Nanobody variants against an adhesin biosynthesis regulator

The target was an adhesin biosynthesis transcription regulatory protein, or possibly one domain of it. The site was largely helical, with a tryptophan and several small side chains in one part and charged and polar residues in another.

Target sequence: MKKLRGIPLPEEKQGLVRYTCLCYRDLPKYTQEKIQRLCCEAGGAYSAALWEVMCTRETVTAIALRHHVGESTLYRARKEFYVRWFRKR

Starting nanobody (VHH) sequence: QVQLQESGGGLVQPGGSLRLSCAASGGTLDDYEASWVRQAPGEGREWVSSILSYGNPTFYADSVKGRFTIARDNVKNTLYLLMDSLKSDDTAVYYCAKKGSSRGGYSSDHWGQGTQVTVSS

Numbering runs sequentially along each chain and follows no antibody scheme. All structures and outcomes here were computed, not measured, and real binding may differ.

In the starting model, the nanobody's CDR2 lay against target Trp51 and its surroundings, with binder Thr58 hydrogen bonding to target Gln36. Binder Trp47, in the framework, rested on target Gly44 and Ala45. CDR1 and CDR3 met the target around its Arg66, where binder Ser107 made a hydrogen bond to the backbone and binder Tyr106 packed against target Leu65.

The first mutant combined Y32R in CDR1 with L52F in CDR2. Binder Tyr32 had hydrogen bonded to target Glu52, Arg66 and His67 and packed against the first two, while binder Leu52 had rested on target Ala48 and Trp51. Predicted binding was weaker than for the start, and the model could not place the nanobody reliably. An arginine near target Arg66 may have been repelled, or the phenylalanine may have been too bulky, but the two effects could not be separated.

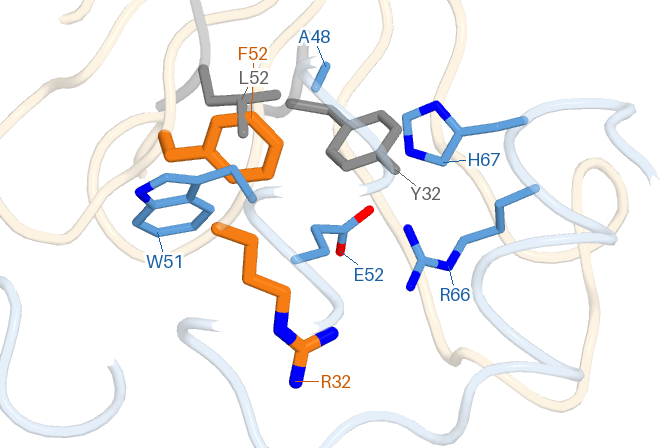
Y32R and L52F, with old side chains in gray, new ones in orange, and target Ala48, Trp51, Glu52, Arg66 and His67 in blue. Each close-up shows one of several predicted models, with close polar atoms joined by dashes; some don't hold up in repeat predictions, and the text doesn't count them.

E33N changed a CDR1 glutamate that only grazed target Ala48 and His67. The calculation disfavored it and gave no dependable complex. Such light contacts did not explain the loss.

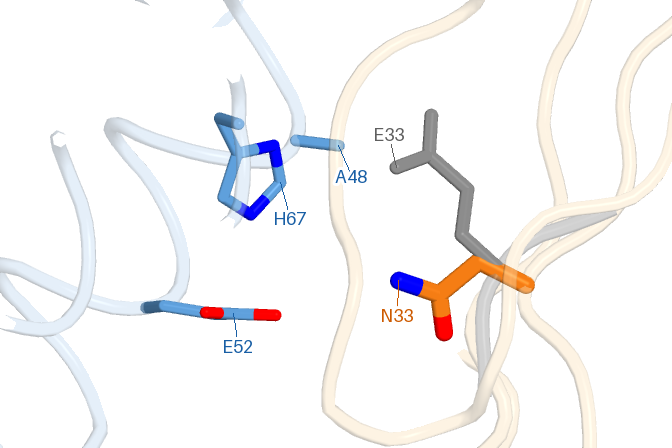
E33N beside target Ala48, Glu52 and His67.

G55W and F59L came together in CDR2. Binder Gly55 had just brushed target Tyr24 and Arg25, whereas binder Phe59 had sat among target Gln36, Cys39, Cys40, Ser47, Ala48 and Trp51. The pair was expected to reduce affinity greatly, and the binding mode became uncertain. Leucine may have filled that pocket less well than a flat ring, though a tryptophan in place of glycine could also have done the damage.

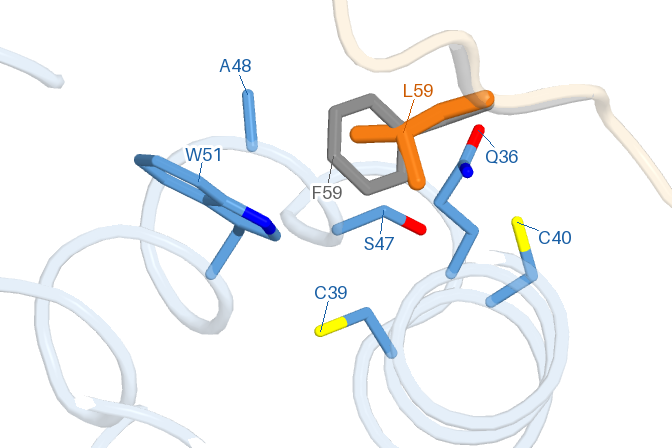
F59L, laid onto the earlier pose, among target Gln36, Cys39, Cys40, Ser47, Ala48 and Trp51.

Another mutant paired F59T, in the same pocket, with G104R, at a CDR3 glycine that scarcely reached target Arg66. Predicted binding was much weaker, with no trustworthy placement. A short, polar threonine would probably leave much of the pocket empty, and the added positive charge near target Arg66 may have contributed.

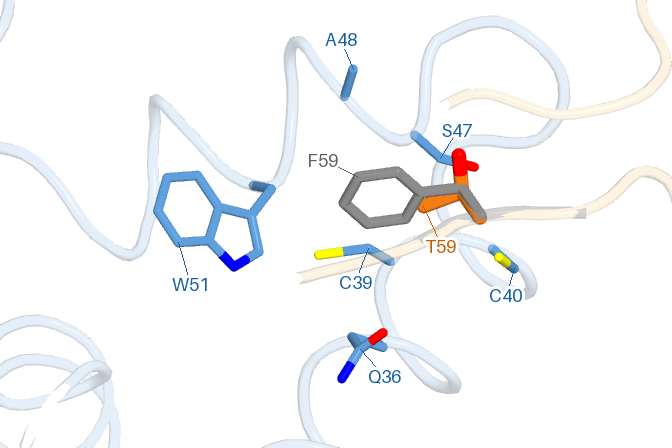
F59T, superposed on the earlier pose, with target Gln36, Cys39, Cys40, Ser47, Ala48 and Trp51.

P57E replaced the CDR2 proline that lay against target Gln36 and Trp51. It was strongly disfavored by the calculation, which no longer settled on an interface. Proline offers a compact nonpolar ring and restrains the backbone, and a flexible, charged glutamate presumably supplied neither.

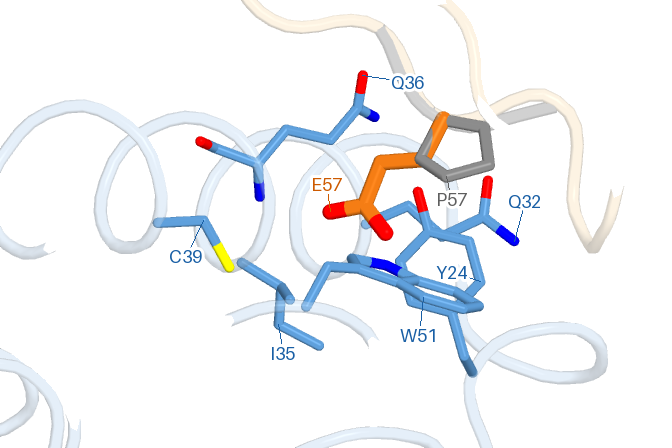
P57E, laid onto the earlier pose, near target Tyr24, Ile35, Gln36 and Trp51.

Y32S, on its own, shortened the binder tyrosine that had hydrogen bonded to target Glu52, Arg66 and His67. Predicted binding fell sharply, and the nanobody's position was left in doubt. Serine keeps a hydroxyl, but probably could not carry it far enough to reach those partners or replace the ring's packing.

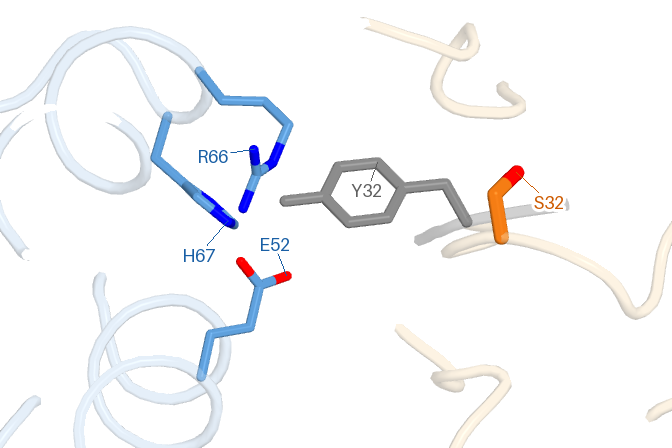
Y32S facing target Glu52, Arg66 and His67.

Y32R was then combined with F59Y, altering both the binder tyrosine at that polar cluster and the phenylalanine beside target Cys39 and Cys40. The calculation disfavored this mutant heavily, and no reliable contacts could be read. The pocket may have lacked room or a partner for the extra hydroxyl, but losing binder Tyr32 was also a plausible cause.

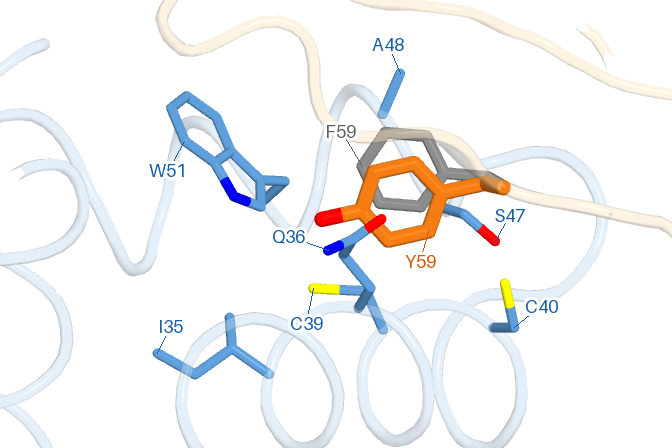
F59Y, superposed on the earlier pose, with target Ile35, Gln36, Cys39, Cys40 and Trp51 around it.

S101V and G104Y both lay in CDR3, where Ser101 had made no consistent contact and Gly104 had only skimmed target Arg66. Predicted binding was stronger, and this mutant replaced the start as the best design so far. Binder Val101 now packed against target Arg66, and binder Tyr54 picked up target Thr56, while the new Tyr104 had no lasting contact. Valine may have suited the aliphatic stretch of the arginine side chain, although the tyrosine could have helped by shaping the loop.

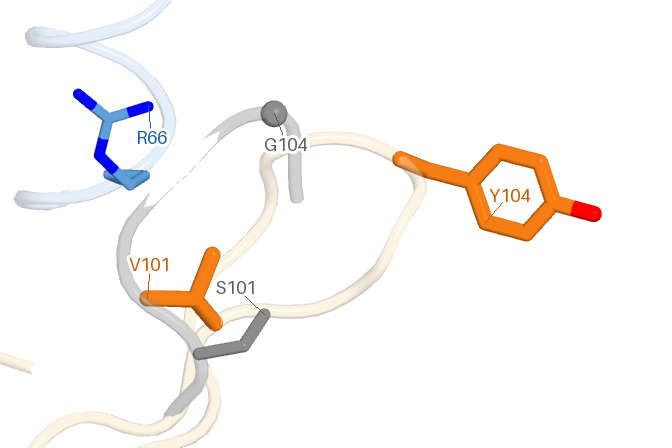
S101V and G104Y near target Arg66, with the old binder laid onto the new pose.

With both mutations carried forward, P57W put a large aromatic where the binder proline had met target Gln36 and Trp51. Expected affinity dropped steeply, and the model found no convincing arrangement. Extra nonpolar surface apparently could not stand in for proline's compact shape.

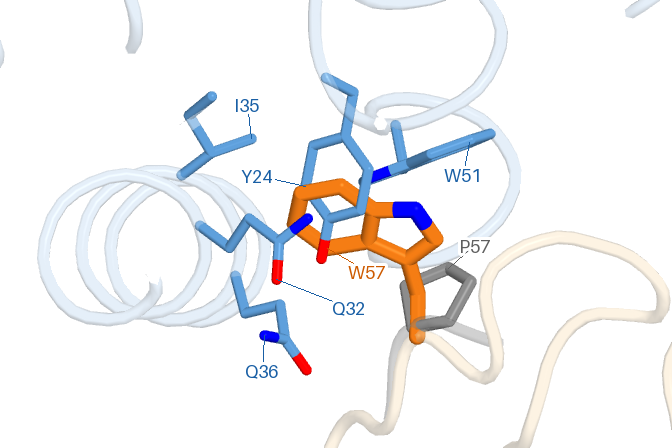
P57W, laid onto the earlier pose, beside target Tyr24, Gln32, Ile35, Gln36 and Trp51.

P57I offered the same target residues a smaller, aliphatic side chain. Predicted binding was again far weaker than for the best design so far, and the complex was poorly defined. With charged, aromatic and aliphatic replacements all disfavored, the likely requirement was proline's own ring and the loop geometry it imposes.

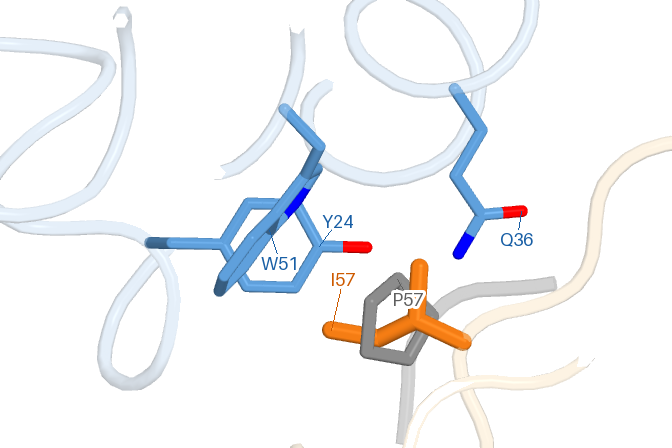
P57I with target Tyr24, Gln36 and Trp51.

G105Y added a ring at a CDR3 glycine in marginal contact with target Leu65 and Arg66. The calculation disfavored it. The tyrosine found no steady partner on the target, so it may have disturbed the loop while giving nothing in return.

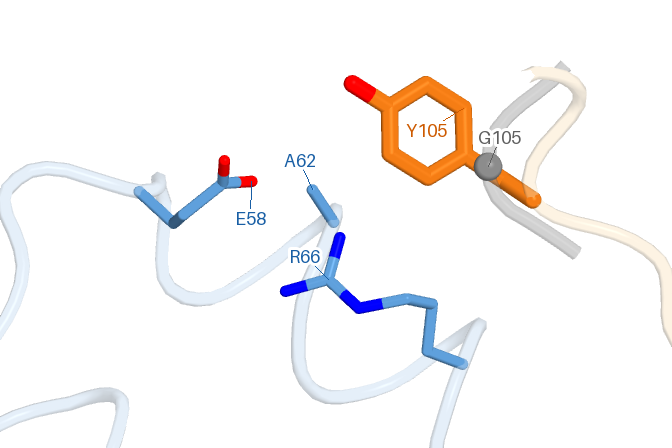
G105Y near target Glu58, Ala62 and Arg66.

G105N put a smaller, polar residue at that lightly touching position. It was expected to reduce affinity by a large margin, and the nanobody could not be positioned with confidence. Since asparagine fared worse than tyrosine, bulk alone was an unlikely cause, and the loop may have needed glycine's backbone freedom.

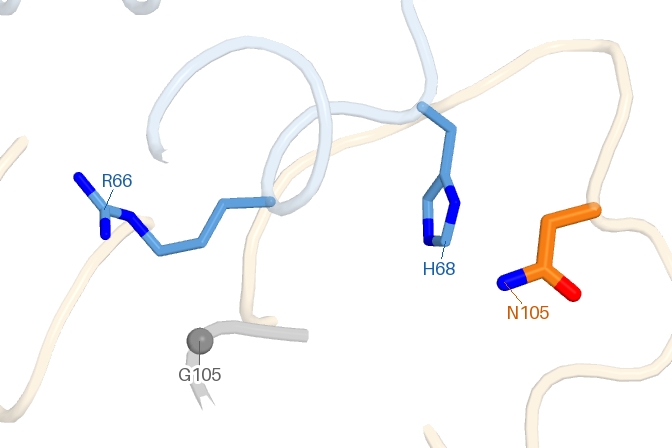
G105N, superposed on the earlier pose, beside target Arg66 and His68.

Y54I replaced the CDR2 tyrosine that had spread across target Arg25, Trp51 and Thr56. Predicted binding was much stronger, making this the best design so far. Of those partners, binder Ile54 kept only Trp51, so the gain was not explained by added contacts. A compact hydrophobic residue perhaps sat more comfortably against the indole and let the rest of CDR2 settle.

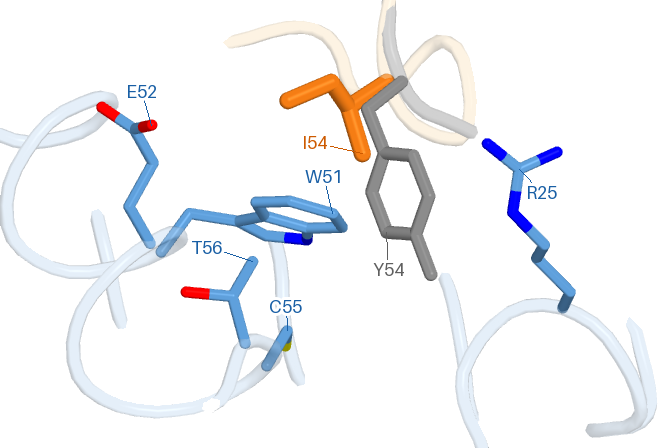
Y54I with target Arg25, Trp51, Glu52, Cys55 and Thr56.

On that background, G100S changed a CDR3 glycine with no persistent target contact. The calculation favored the mutation, and it was kept. The serine made no steady contact either, but binder Val101 renewed its packing against target Arg66, and binder Ser107 gained packing with that arginine and a hydrogen bond to target His68. Binder Tyr106, meanwhile, let go of target Leu65. The effect was probably indirect, through the conformation of the loop.

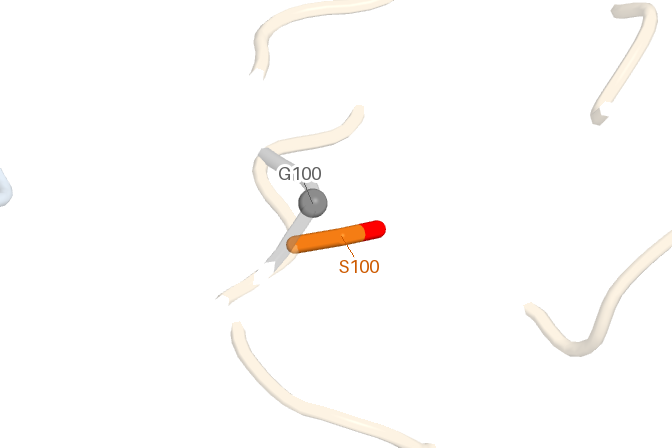
G100S, with no target residue near enough to be drawn.

I54W and F59M together replaced the binder isoleucine resting on target Trp51 and the phenylalanine in the pocket by target Cys39 and Cys40. Predicted binding was far weaker. Binder Trp54 reached target Tyr24 and Arg25 as well as Trp51, binder Pro57 also met target Tyr24, and binder Met59 kept the pocket contacts except target Ala48. Elsewhere, binder Tyr32 and Ser107 lost their hydrogen bonds to target His67 and His68, respectively, and binder Trp47 left target Gly44. The larger residue at 54, the missing ring at 59, or both may have shifted the nanobody.

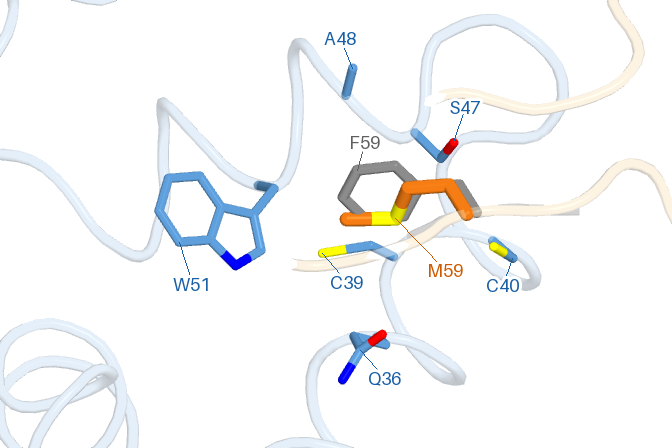
F59M among target Gln36, Cys39, Cys40, Ser47, Ala48 and Trp51.

F59W alone enlarged the binder ring that occupied this pocket. The calculation strongly disfavored it and yielded no credible binding mode. As the only isolated mutation at this position, it suggested that aromatic character was not enough and that the pocket matched phenylalanine's size and shape.

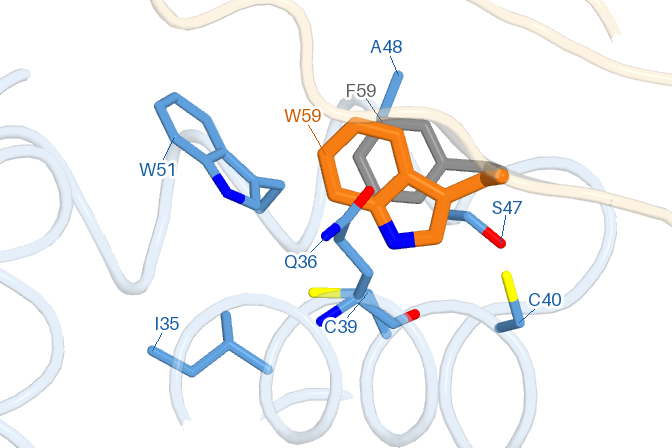
F59W, laid onto the earlier pose, with target Ile35, Gln36, Cys39, Cys40 and Trp51.

The best design overall carried Y54I, G100S, S101V and G104Y. Its predicted binding was much stronger than that of the start, and its interface was modelled with confidence.

Final sequence: QVQLQESGGGLVQPGGSLRLSCAASGGTLDDYEASWVRQAPGEGREWVSSILSIGNPTFYADSVKGRFTIARDNVKNTLYLLMDSLKSDDTAVYYCAKKSVSRYGYSSDHWGQGTQVTVSS

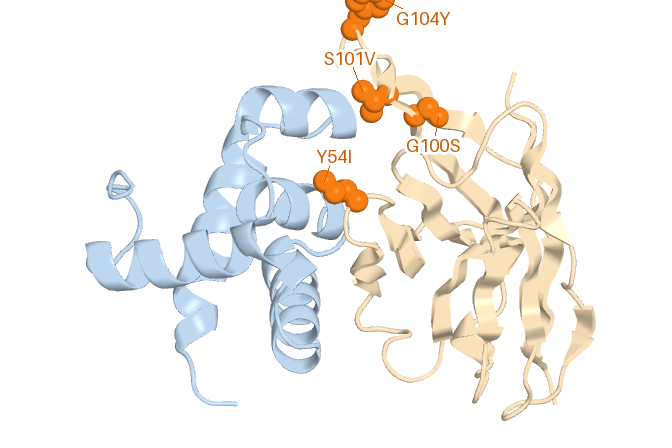
The whole final complex, with the target in pale blue, the binder in pale orange, and the side chains that differ from the start as orange spheres.

For this target, the predictions favored a closely fitted, nonpolar CDR2 around target Trp51: phenylalanine at binder position 59, proline at 57 and the compact isoleucine at 54, alongside the retained Leu52 and Thr58. At the polar cluster of target Glu52, Arg66 and His67, they favored binder Tyr32, probably for its reach and its hydroxyl. In CDR3 they preferred Ser100, Gly105 and the combination of Val101 and Tyr104, with binder Val101 and Ser107 engaging target Arg66. They argued against replacing binder Tyr32, Pro57 or Phe59, against adding bulk to CDR2 merely to touch more surface, and against treating lightly contacting binder residues such as Glu33 and Gly105 as free to change.